The target is a DUF6961 family protein from Blastomonas, possibly a single domain of it. Its binding site is mostly helical, with some loop residues, and the binder is a nanobody. All structures here are models, and every effect on binding is a computed estimate that no experiment has checked.

Target sequence: MTDEQHLWACVLAVEKRYGAGAPLHVADRIGTLAHEGDANGVAMWQAIAVRLDRLRRGDAPSNDAIKETVFN

Starting nanobody: EVKLVESGGGLVQPGGSLRLSCAASGSISLFWRVGWYRQTPGKQRDLVADISFSGRTNYGDSVKGRFTISRDNTKNTVYLQMNSLKPEDTAVYYCYGEDVVDIEYWGQGTQVTVSS

Co-folded model of the target and the binder:
Amino acid sequence: MTDEQHLWACVLAVEKRYGAGAPLHVADRIGTLAHEGDANGVAMWQAIAVRLDRLRRGDAPSNDAIKETVFN
Amino acid sequence: EVKLVESGGGLVQPGGSLRLSCAASGSISLFWRVGWYRQTPGKQRDLVADISFSGRTNYGDSVKGRFTISRDNTKNTVYLQMNSLKPEDTAVYYCYGEDVVDIEYWGQGTQVTVSS
Repeated sequence: MTDEQHLWACVLAVEKRYGAGAPLHVADRIGTLAHEGDANGVAMWQAIAVRLDRLRRGDAPSNDAIKETVFN
Repeated sequence: EVKLVESGGGLVQPGGSLRLSCAASGSISLFWRVGWYRQTPGKQRDLVADISFSGRTNYGDSVKGRFTISRDNTKNTVYLQMNSLKPEDTAVYYCYGEDVVDIEYWGQGTQVTVSS
């Protein structure tokens, strides 16, 4: 599984679980990791945040493309 | 439901080595962090090591330089290589995972005993 495929799988899971609350969940995780000094964790969750924003604006890949990415 | 199962524990002499394995019965693709905690009777569980899905590792101070965590996503397995073992490393070792939606998964534990 590529890093891109993995990130999109995470984005879909977060969106499915939290719906409208997904941006808050991501922001809370970033804040916690920043407070702990986990720069790599912050970077990973920022990458999730960017893709979540794209998904919610309708700029994300189609569901079929995302499914192929997740299940590869 | 994902289940975590530890193996590789046992009795070893001081200075020896063990390799712990944690096998997942389901996909760990959504786990953003997996790793190991350990516990002695009457004490709280302490972080031993964890590894993120990006490969970033984190170690407890008492095991840095002696233990190495690694992850094999093709086998849904996490490994802990424990070298230069000391009696103080004696504990039950638990596999632990956390997914991106804050669900925590714990294994049943495997005993590691370091004694002459």

Numbering is sequential along each chain, without an antibody scheme. Replacements are always in the binder, and each candidate is built from and compared with the working design, the best so far.

In the starting CDR1, W32 lies against target R29, L33 and W45. In CDR2, F53 touches target H6, L7 and M44, while R56 forms a salt bridge with target D38. In CDR3, V100 contacts target C10, V14 and W45, V101 contacts target V14, R17 and Y18, and D102 pairs with target R29.

Computationally, the candidate carrying W32F, R56Y and V100S binds less well than the working design. It has no reliable pose, so its contacts are unknown. Shrinking the CDR1 ring, removing the charge opposite target D38 and putting a hydroxyl beside target W45 could each contribute.

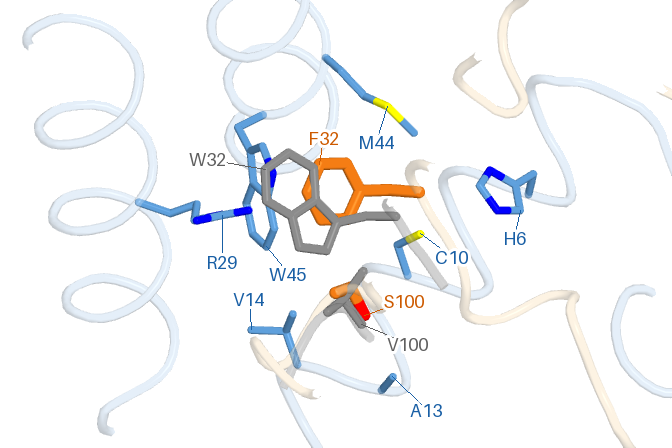
V100S and W32F near target C10, R29 and W45, with old side chains gray, new ones orange and target residues blue. Each close-up shows one of several predicted models, with close polar atoms joined by dashes; the text counts only contacts that most of the models share.

W32K, V101T and D102G together send predicted binding down. The model cannot place this candidate with confidence. Glycine gives up the salt bridge to target R29 just as lysine brings a positive charge near it, a plausibly unfavorable combination.

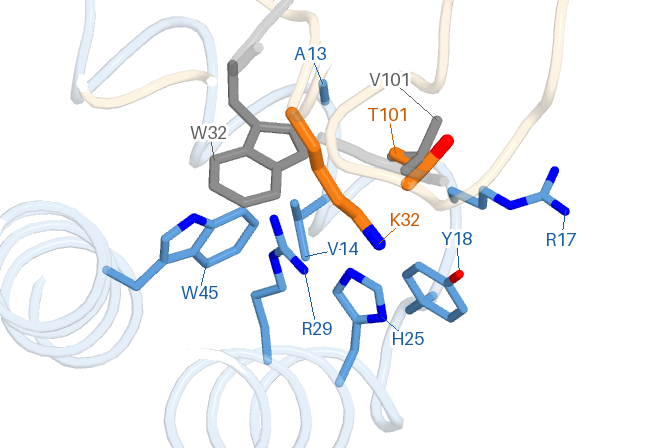
V101T and W32K near target V14, R17, Y18 and R29.

With V100W, V101L and D102L in place, the modeled binder falls far short of the working design. No dependable pose emerges. Three consecutive CDR3 side chains become larger or more hydrophobic, which may crowd the target helices and leaves target R29 without its aspartate partner.

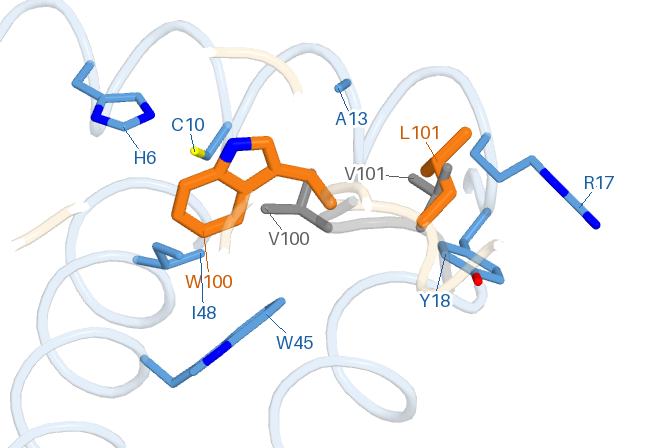
V100W and V101L, overlaid on the earlier pose, near target C10, Y18 and W45.

If W32K and F53Y are tested, the pair is expected to come out behind the working design. Its placement is uncertain. Lysine again replaces the ring beside target R29, and tyrosine adds a hydroxyl near the nonpolar target L7 and M44; either might be responsible.

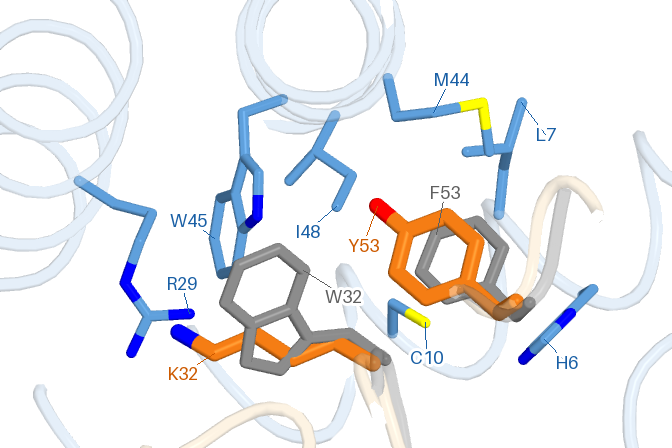
F53Y and W32K, overlaid on the earlier pose, near target L7, R29 and M44.

The R56E, D102Y variant behaves in the model as a severely compromised binder. It finds no convincing pose. Both original residues make salt bridges, to target D38 and R29 respectively, and the glutamate would probably repel D38.

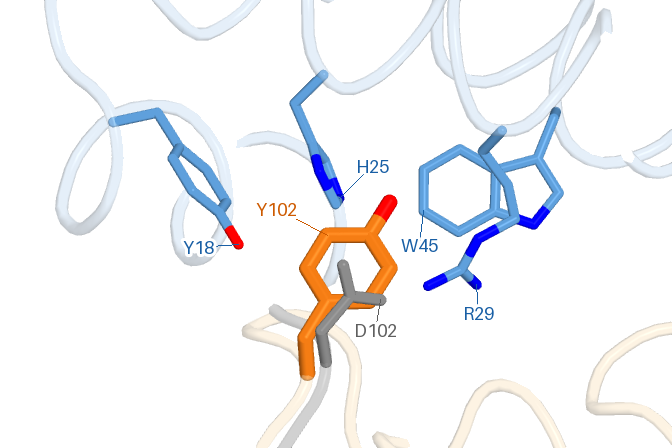
D102Y, overlaid on the earlier pose, near target Y18, H25 and R29.

Computationally, the candidate carrying S29T and V100F binds far better and becomes the working design. In CDR1, T29 keeps the backbone hydrogen bond to target H6 but no longer touches target M1. F100 retains valine's contacts with target C10 and W45 and its backbone hydrogen bond to H25. It leaves target V14 and reaches H6, M44 and I48. The ring seems to fill a hydrophobic pocket that valine only partly occupies, although the two replacements are not tested separately.

Elsewhere, binder S54 gains a hydrogen bond to target D38 and a contact with N40, and binder W32 reaches target G41. Binder L30 leaves target A9 and A13, and binder R56 leaves target N40.

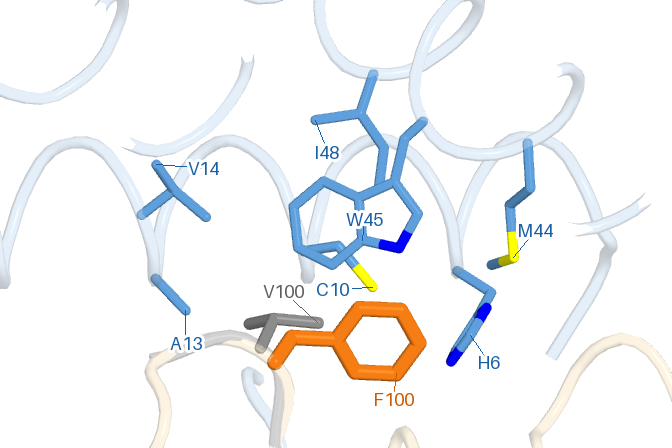
V100F among target H6, C10, M44, W45 and I48.

S27G, T29W and V101D take predicted binding sharply down. CDR1 position 27 has no stable contact either way, and W29 trades the hydrogen bond to target H6 for contact with M1. D101 forms salt bridges with target R17 and R29 and hydrogen bonds with Y18 and H25, but abandons valine's packing on A13 and V14. The pose moves, drawing binder W32 off target L33, G41 and W45. The new polar bonds apparently cannot make up for the lost packing and the cost of stripping water from a charge.

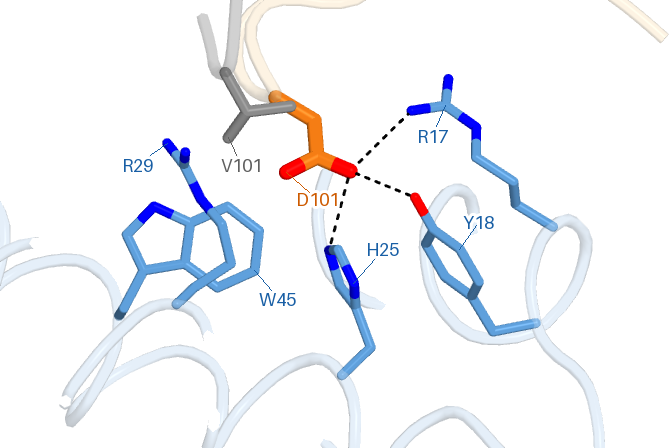
V101D near target R17, Y18, H25 and R29, with the old binder overlaid on the new pose.

With L30I and R56F in place, the binder is predicted to outbind the working design, and both are carried forward. I30 touches target F71, as L30 does by this stage. R56, now hydrogen bonding to the backbone of target E36 and G37, gives way to a ring resting on target G37 and D38. Glycine's lack of a side chain may offer that ring a flat surface, though the gain belongs to the pair.

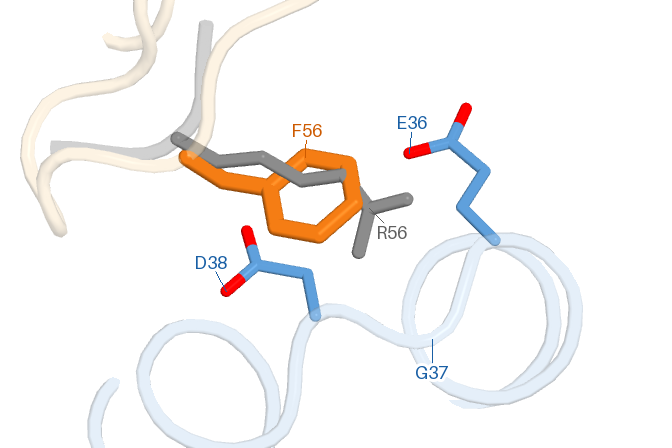
R56F beside target E36, G37 and D38.

If T29H, F56I and F100W are tested, they should come out far behind the working design. The model gives no trustworthy pose. Tryptophan may be too large for the pocket between target C10, M44 and I48, while isoleucine lacks a flat face for target G37. The effect of histidine beside target H6 is unresolved.

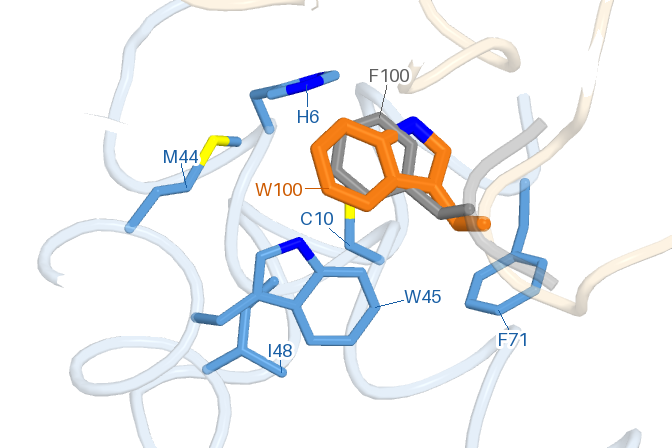
F100W among target C10, M44, W45 and I48.

The W32L, D102Y variant behaves computationally as a much poorer binder. Its position on the target is unclear. Leucine offers less surface to target L33 and W45, and tyrosine removes an aspartate that both pairs with target R29 and hydrogen bonds to Y18. Every candidate so far that replaces D102 fares worse, though always with other changes.

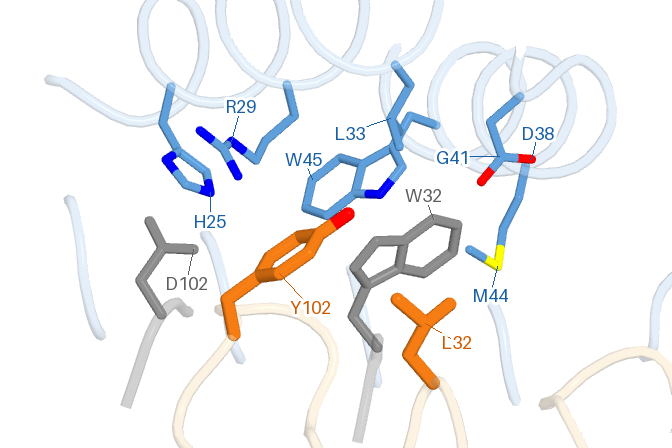
W32L and D102Y near target H25, R29, L33 and W45.

Computationally, the candidate carrying T29Y and F100P compares very unfavorably with the working design. Y29 keeps the backbone bond to target H6 and touches M1. P100 still contacts target C10 and W45 but loses H6, M44 and I48, probably leaving the pocket underfilled. As the pose shifts, binder R33 loses a salt bridge to target E36 and approaches the like-charged target R29. Binder F53 also leaves target M44, and binder S54 loses its bond to target D38.

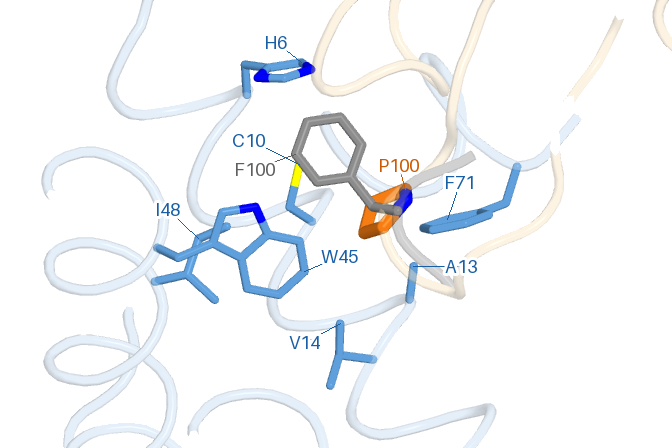
F100P among target H6, C10, W45 and I48.

F53V and F56V bring predicted binding steeply down. No pose is well supported. The two CDR2 rings cover target H6 and M44 and the G37–D38 loop respectively, and short valines probably cannot span the same surfaces.

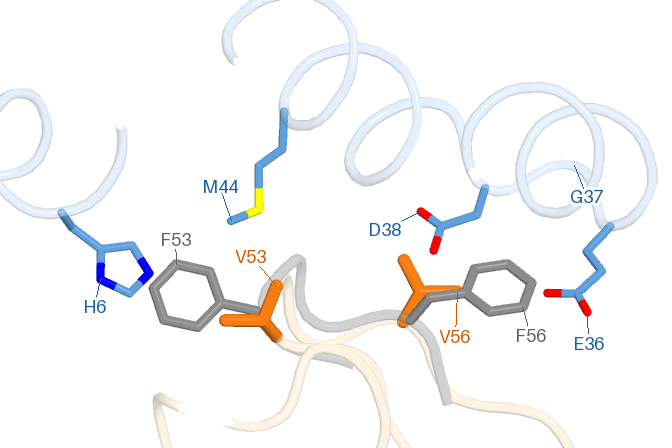
F56V and F53V near target H6, G37, D38 and M44.

With S52T and S54L in place, the modeled binder appears to underperform the working design by a wide margin. It cannot be positioned reliably. Both CDR2 serines hydrogen bond to target D38, and S54 also bonds to the backbone of target G41. Threonine keeps a hydroxyl, but leucine loses it and adds bulk to what looks like a tight polar spot.

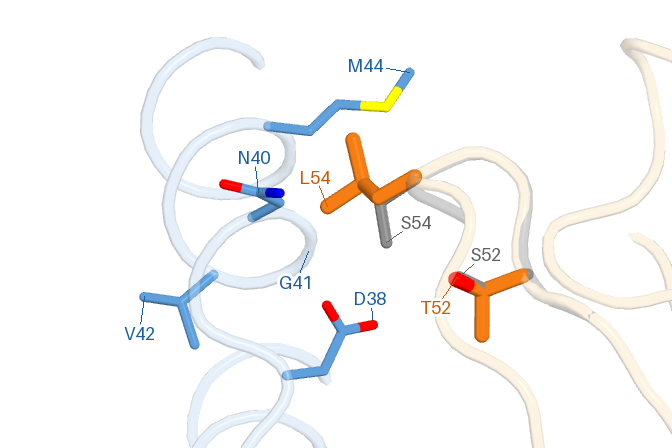
S54L and S52T, overlaid on the earlier pose, near target D38, N40 and G41.

If R33K and F100L are tested, they are expected to land well behind the working design. The pose is again uncertain. Lysine keeps the CDR1 charge but may reach target E36 less well. Leucine keeps position 100 hydrophobic without the ring, suggesting that shape also matters beside target W45 and I48.

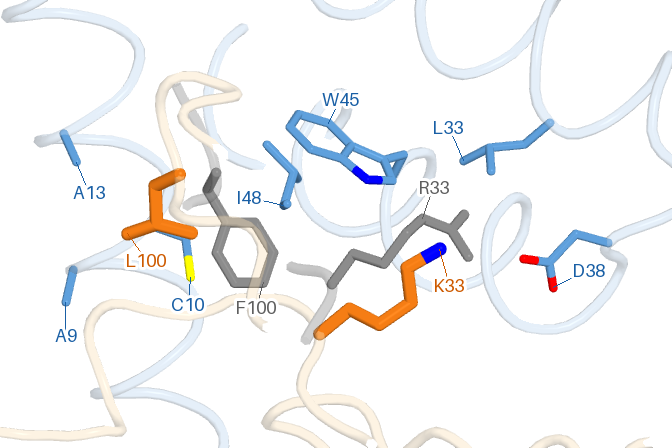
F100L and R33K near target C10, D38, W45 and I48.

The T29D, I30K, F56G variant behaves as a far weaker binder in the prediction. It settles on no credible pose. Two charges enter CDR1 beside target H6 and F71, where lysine is probably a poor substitute for isoleucine, and glycine removes the ring covering target G37 and D38.

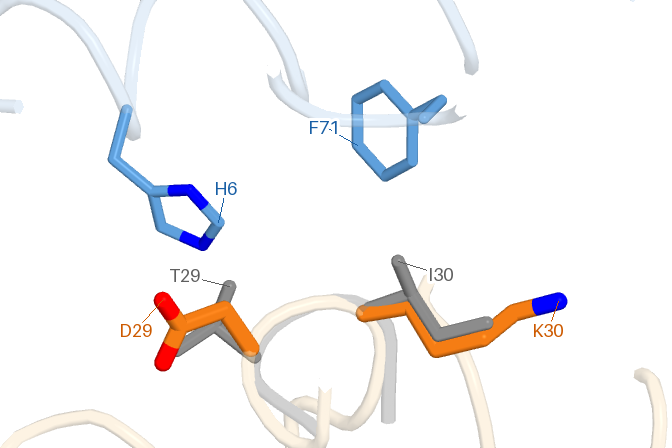
T29D and I30K near target H6 and F71.

Computationally, the candidate carrying W32Q, S52K and V101T compares favorably and becomes the working design. Q32 only grazes target R29 and W45, so tryptophan's broad contact is dispensable in this combination. K52 gives up serine's hydrogen bond to target D38, lies along target L33 and forms a salt bridge with E36, which binder R33 releases. Lysine may thus take over part of the roles of both W32 and R33.

T101 keeps valine's shape and its contacts with target A13, V14 and R17. It stops packing against target Y18 but has backbone hydrogen bonds to both R17 and Y18, and binder I103 now touches target R17. V101T also appears in an earlier losing candidate, so it cannot be credited alone.

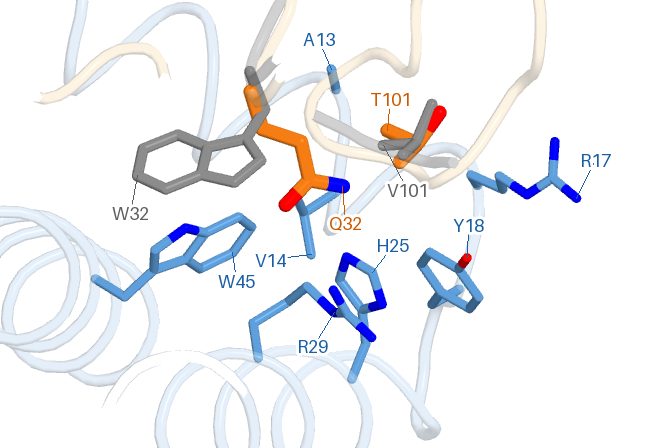
V101T and W32Q near target V14, R17, Y18, R29 and W45.

This design is the best overall, with a confidently modeled interface and far better predicted binding than the start. It carries S29T, L30I, W32Q, S52K, R56F, V100F and V101T.

Final nanobody: EVKLVESGGGLVQPGGSLRLSCAASGSITIFQRVGWYRQTPGKQRDLVADIKFSGFTNYGDSVKGRFTISRDNTKNTVYLQMNSLKPEDTAVYYCYGEDFTDIEYWGQGTQVTVSS

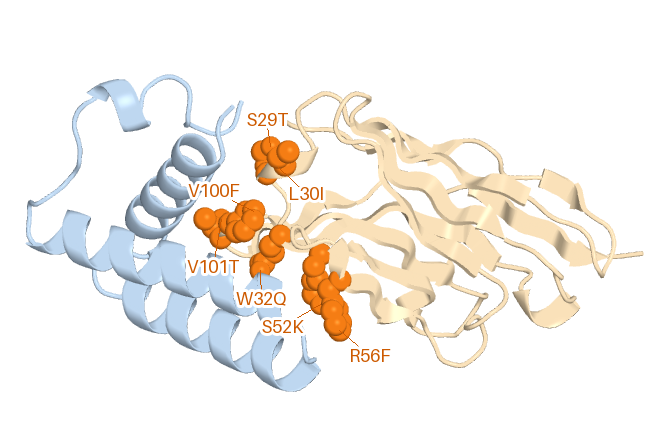
The whole final complex, with the target pale blue, the binder pale orange and side chains that differ from the start as orange spheres.

The predictions favor a CDR3 anchored by phenylalanine at position 100, among target H6, C10, M44, W45, I48 and F71. They favor a compact, uncharged valine or threonine at 101 against target A13 and V14, and aspartate at 102 facing target R29. In CDR2 they favor phenylalanines at 53 and 56, over target M44 and G37, with a small hydroxyl at 54 for target D38. Lysine at 52, reaching target E36, works alongside glutamine at 32. In CDR1, threonine at 29 and isoleucine at 30 suit target H6 and F71.

The models disfavor candidates that put tryptophan or a nonaromatic residue in place of F100, shrink the CDR2 rings, put a charge at 101, enlarge 54 or remove D102. Because every candidate combines replacements, these preferences at single positions remain inferences.